The target is a halobacterial output domain-containing protein from Haloferax.

Target sequence: MPESTSQHKVPPQHGVSAAVVRAVADREGVDPTDLNPQLYDAIDPDALDTLLSATSTDARSSVTVVFEYAGYDIVVGSDGTLAVN

Starting minibinder: SEEEEREEKRIKLLKKIVPDFPGSGEATELAQALSERVAEYFKEKKKPITKKELEELLEEVAEEKGASEESAEDVFEIMVIILEPLGLLKED

The two are predicted to dock like this:
């Protein structure tokens, strides 16, 4: 199957950090529980989830978090955007 | 300690946050400049910032950038929203 550099909308119920891990695990072809390195080595997943939940809403401002994880460039936004490059 | 390690990770997370105001390049530039100054505050002080201290930093940066009071009010709001969930904002 071709790998794609696709953007996903994060489901509200699972949180952004879980979505990042699943997206990267899918790219690696592994179960999320087998993924190395673990997300918390790159970024505090609870803080990321709380921040993006707190800043999701108003059209006048938005927040984006940009970081490296497992060899990928990760972009997550308060609008629910997730990019794995 | 684990507490110090967690706080250091949250301060590093702050540096990865990119605030944006799609309708105002002035507010966007101000927000990003303030975020940098706030990150420097945490690196030096190693403790949460108060709203008064945040206002003082914002006034300084807004003057440097020639930003309007309207932009400064918008930026203050988003910075509070960013800092509270990180546990980096303290009452005066």

All structures here are computed, and the effect of each edit is inferred from the predicted interface rather than measured.

Following P19G/E77K, the binder is predicted to bind far less tightly than the starting design, our first parent. Binder P19, on the strand, only grazes target S62, and E77, on helix 4, grazes target R60. The mutant cannot be placed reliably on the target. A floppier strand or a positive charge facing R60 could be responsible.

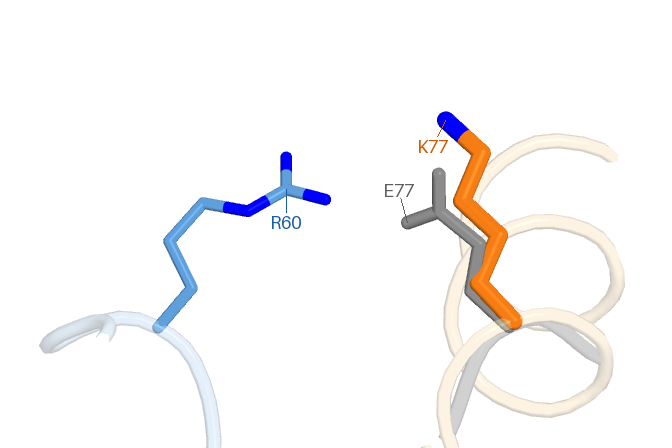
E77K laid onto the parent's pose near target R60, with the old side chain gray, the new one orange and the target's residues blue. These views use one predicted model apiece and draw its polar contacts as dashes; only those that persist from model to model count as bonds in the text.

The D74T/I81R mutant's predicted affinity seems about the same as the parent's. On helix 4, T74 gives up the salt bridge to target R60, while R81 trades packing against target A54 and T55 for a hydrogen bond to T57. The losses and the gain may cancel, and neither edit is kept.

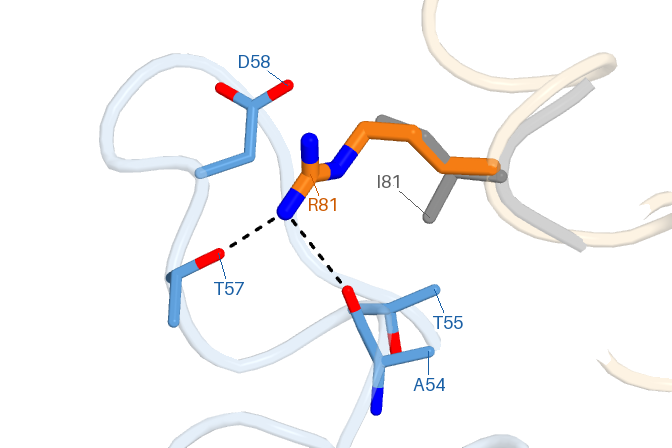
I81R beside target A54, T55, T57 and D58.

With I17Y, the modelled binder appears to bind less tightly. The strand's isoleucine rests against target L51, whereas the tyrosine lies against target V63, and the salt bridge from binder R10 to target D44 disappears. The ring is probably a poor fit for a space suited to an aliphatic side chain.

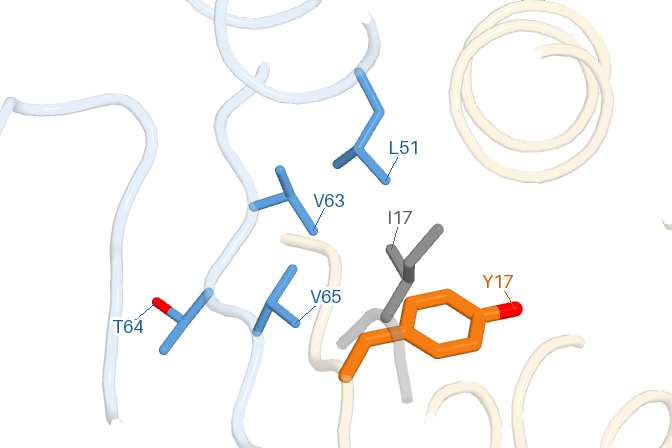
I17Y among target L51, V63, T64 and V65.

The K16R mutant is predicted to bind about as tightly as the parent. At the end of helix 1, either residue pairs its backbone with target V66 and leans on target F67. Arginine adds a hydrogen bond to the backbone of target A42, with no evident benefit, so lysine stays.

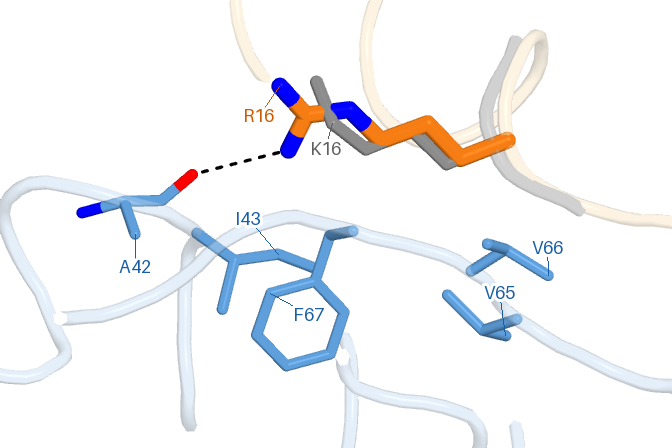
K16R with target A42, I43, V65, V66 and F67.

Following P19G/P22R, binding is expected to weaken. G19, like the proline, only skims the target. In the binder's loop, P22 lightly touches target R60 and S61, but R22 presses against R60, bringing like charges together. Packing also shifts: binder L13 gains target L51 and V65, while binder I82 loses target V63 and binder P85 loses L51. Repulsion is plausible, though the glycine may contribute.

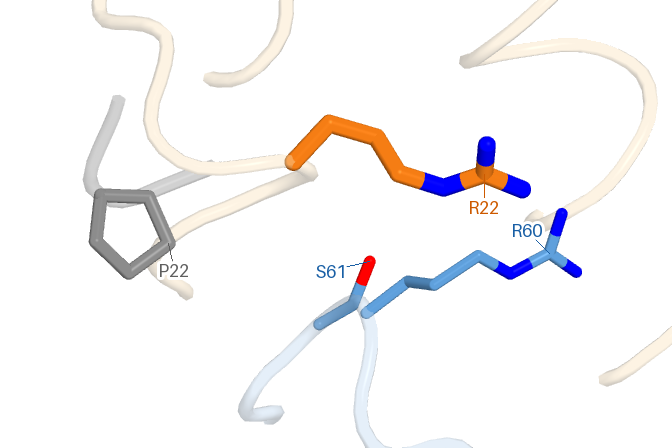
P22R near target R60 and S61, with the parent laid onto the mutant's pose.

For K16F/P85M, the computed affinity is lower than the parent's. F16 preserves the lysine's contacts with target V66 and F67. On helix 4, however, M85 meets target A54 instead of T50 and L51, and binder I81 comes off target T55. That hints at methionine being too long here, although the pair does not isolate it.

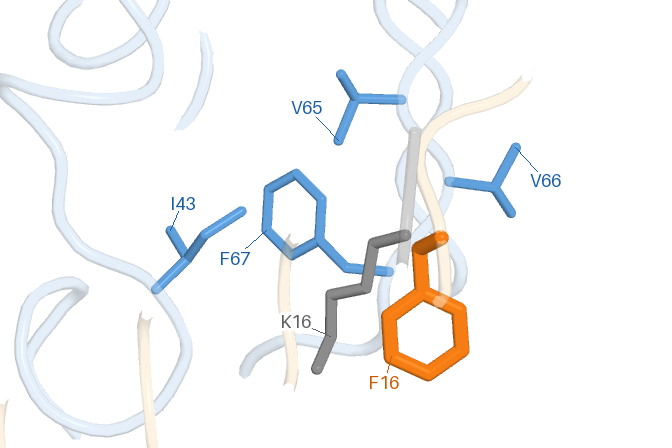
K16F beside target I43, V65, V66 and F67.

With I81K, the binder appears to bind more tightly in the prediction. In place of the isoleucine's packing on target A54 and T55, lysine makes a hydrogen bond to target T57 and a salt bridge with D58. Binder I78 picks up T55, while binder K9 loses its hydrogen bond to the backbone of target Y40. A flexible, positive side chain seems to suit this polar stretch, and the mutant becomes the parent.

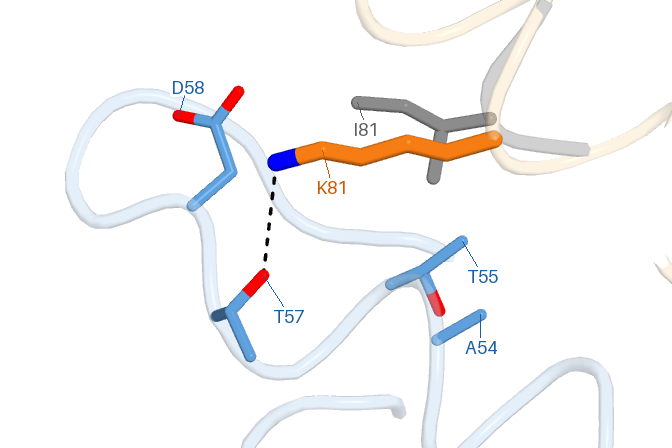
I81K with target A54, T55, T57 and D58.

The V18Q mutant is computed to bind about as tightly as this new parent and is set aside. Both residues hydrogen bond to target T64 backbone to backbone, a strand pairing that presumably accepts either side chain.

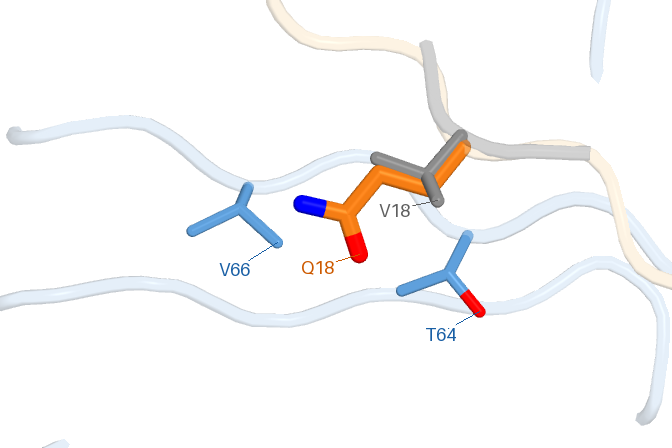
V18Q across from target T64 and V66.

Following I17E, the binder is predicted to bind far less tightly. The parent's isoleucine sits against target L51, and the mutant has no dependable bound arrangement to inspect. The likely cost is burying a carboxylate against a hydrophobic surface, which agrees with the aliphatic preference suggested by I17Y.

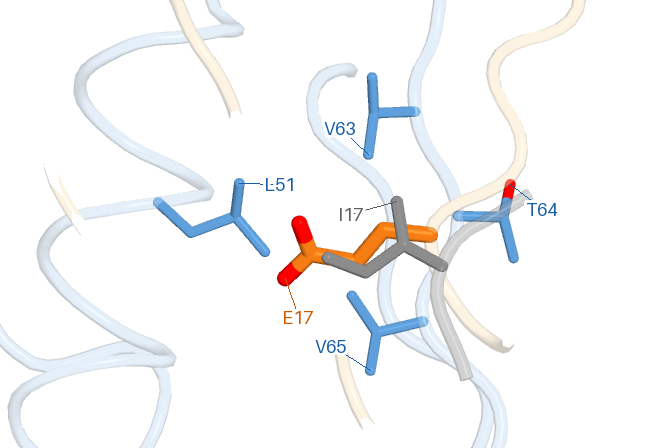
I17E laid onto the parent's pose among target L51, V63, T64 and V65.

The R10W mutant's modelled affinity seems lower than the parent's. From helix 1, arginine forms a salt bridge with target D44 and touches target A47, but tryptophan finds no lasting partner. Binder L13 also loses A47, although binder V18 gains packing on target T64. A bulky, neutral ring appears ill suited to this acidic spot.

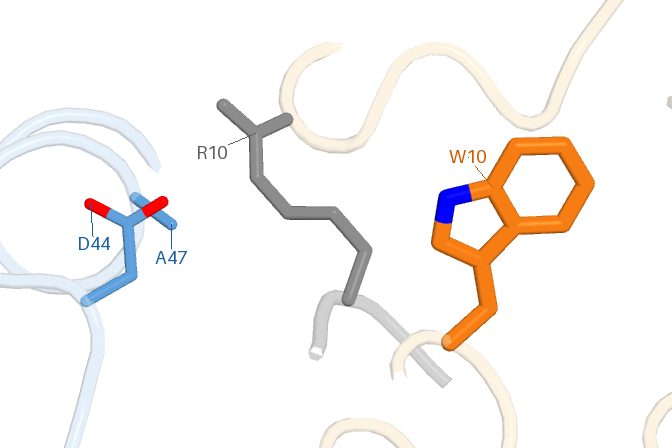
R10W near target D44 and A47.

With I78V/K81W, the modelled binder appears to hold the target less tightly. Binder I78 contacts target T55, S61 and V63, while the shorter valine scarcely reaches S61. W81 spreads over target L51, T55, T57 and V63, but the lysine's polar bonds are gone and binder I82 loses L51. The ring's broad contact apparently cannot repay the combined losses.

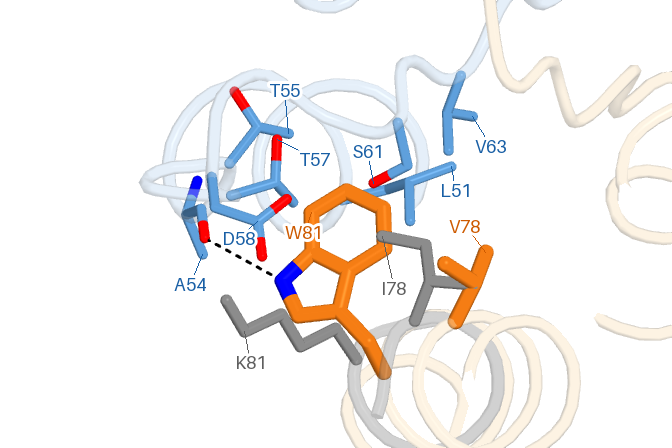
I78V/K81W with target L51, T55, T57, D58, S61 and V63.

The K16A mutant is expected to bind about as tightly as the parent, which stays unchanged. Alanine keeps the backbone bond to target V66 but loses target F67, and binder R10 lets go of target D44 and A47. Those side-chain contacts therefore look dispensable, so the lost salt bridge may not fully explain R10W.

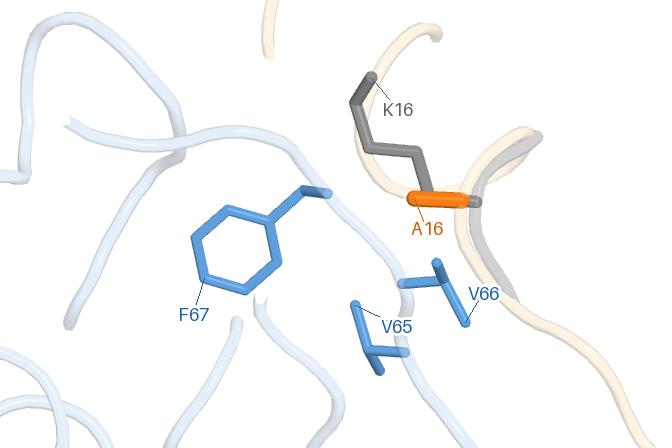
K16A beside target V65, V66 and F67.

Following K81R/I82L, predicted binding is weaker. R81 keeps the hydrogen bond to target T57 but lacks the salt bridge with D58, just as in the earlier arginine mutant. L82 retains target L51 and V63 and adds T55. Positive charge alone may be insufficient at binder position 81, or leucine's different branching may fit less well.

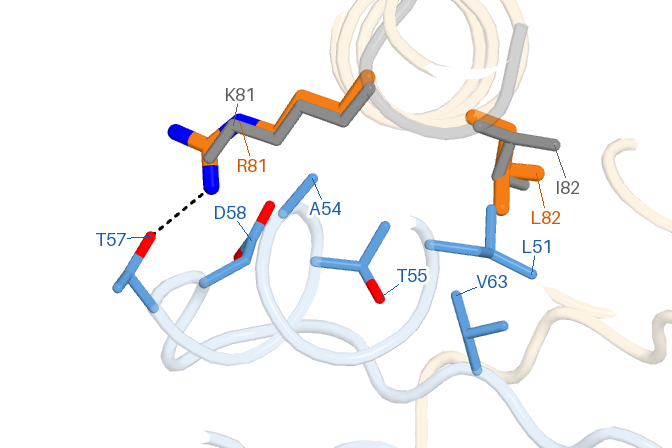
K81R/I82L with target L51, A54, T55, T57, D58 and V63.

For P85A, the computed affinity is higher than the parent's, and the edit is carried forward. Alanine sits against target T50 and L51 just as proline does, so the contacts do not explain the gain. One possibility is that helix 4 benefits from having a backbone amide hydrogen here while the side chain stays small.

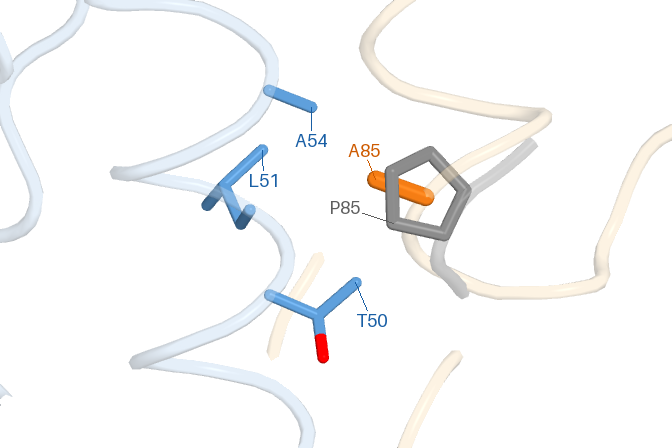
P85A beside target T50, L51 and A54.

With K16A/L86I, the binder appears to bind about as tightly in the prediction. A16 again keeps target V66 and loses F67, while residue 86 on helix 4 shifts its glancing contact from target A47 to L51. Binder K12 gains a hydrogen bond to the backbone of target A42, but binder R10 loses target D44 and A47, and binder I78 loses target S61. These shifts seem to balance or matter little, and the parent is retained.

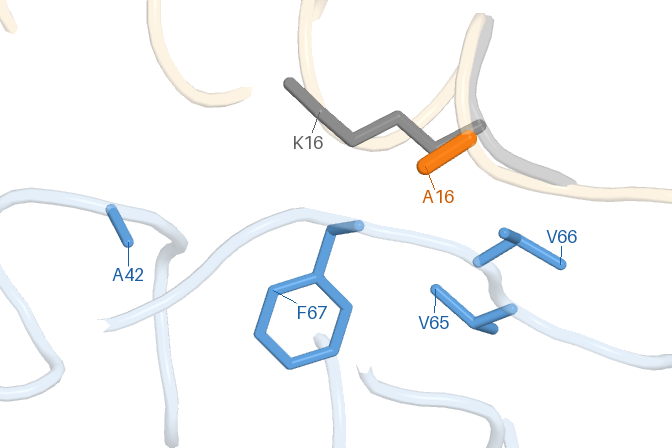
K16A with target A42, V65, V66 and F67.

The V18I/L86I mutant is predicted to bind more tightly than the parent and replaces it. I18 keeps the backbone bond to target T64, I86 brushes target L51 instead of A47, and binder R10 slips off A47, none of which explains the gain. L86I brings no benefit alongside K16A, which hints at a role for the strand-favoring I18, but neither edit is tested alone.

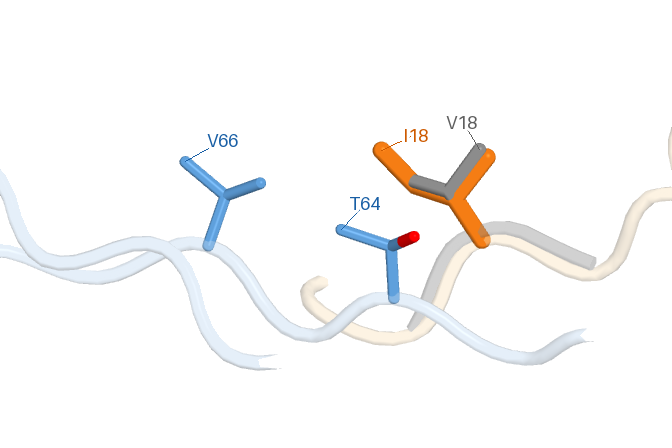
V18I across from target T64 and V66.

Following R10H, the binder is expected to bind less tightly. In this parent R10 has no persistent target contact, whereas histidine hydrogen bonds to target D44 and rests on A47. The added contacts leave the decline unexplained, though losing a positive charge near D44 would fit both this mutant and R10W.

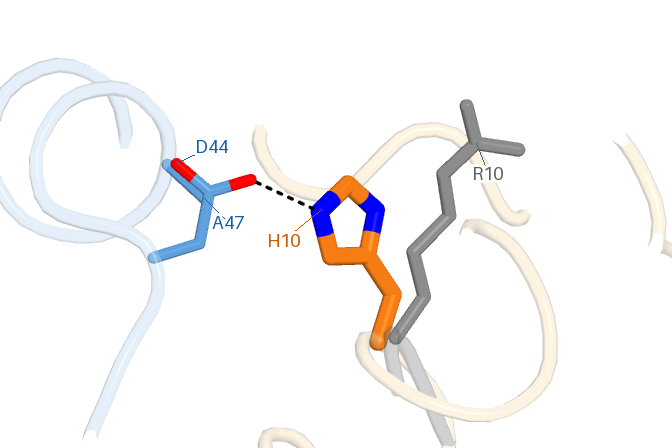
R10H near target D44 and A47.

The best design overall carries V18I/I81K/P85A/L86I. Its interface is confidently modelled, and it is predicted to bind far more tightly than the starting design.

Final sequence: SEEEEREEKRIKLLKKIIPDFPGSGEATELAQALSERVAEYFKEKKKPITKKELEELLEEVAEEKGASEESAEDVFEIMVKILEAIGLLKED

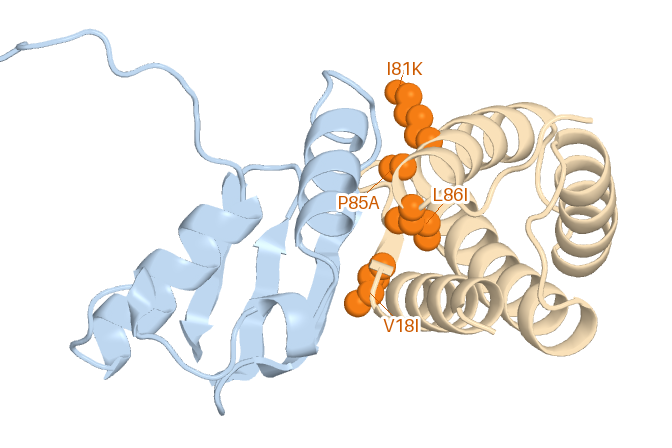
The final complex, with the target pale blue, the binder pale orange and the side chains changed by V18I/I81K/P85A/L86I as orange spheres.

Against this target, the predictions favor strand pairing beside a compact hydrophobic patch. Binder residues 16, 18 and 20 pair their backbones with target V66, T64 and S62. The side chains at 16 and 18 are fairly permissive: lysine, arginine and alanine all serve at 16, and valine and glutamine at 18, although isoleucine there does better in company with I86. Binder position 17 is stricter and favors isoleucine against target L51. Around it, binder L13, F21, I78, I82 and a small alanine at 85 cover target I43, T50, L51, T55, S61 and V63.

At the edges, the predictions favor complementary charge. Binder D74 pairs with target R60, though its loss is tolerated alongside I81R. Lysine is preferred at binder position 81, near target T57 and D58, and arginine at 10, near target D44, even though neither holds a steady contact in the final model. They disfavor tyrosine and especially glutamate at 17, and tryptophan or histidine at 10. On the less certain evidence of paired edits, it is also best to avoid glycine at 19, positive charge facing target R60, and bulky replacements at 81 or 85, even when these touch more of the target.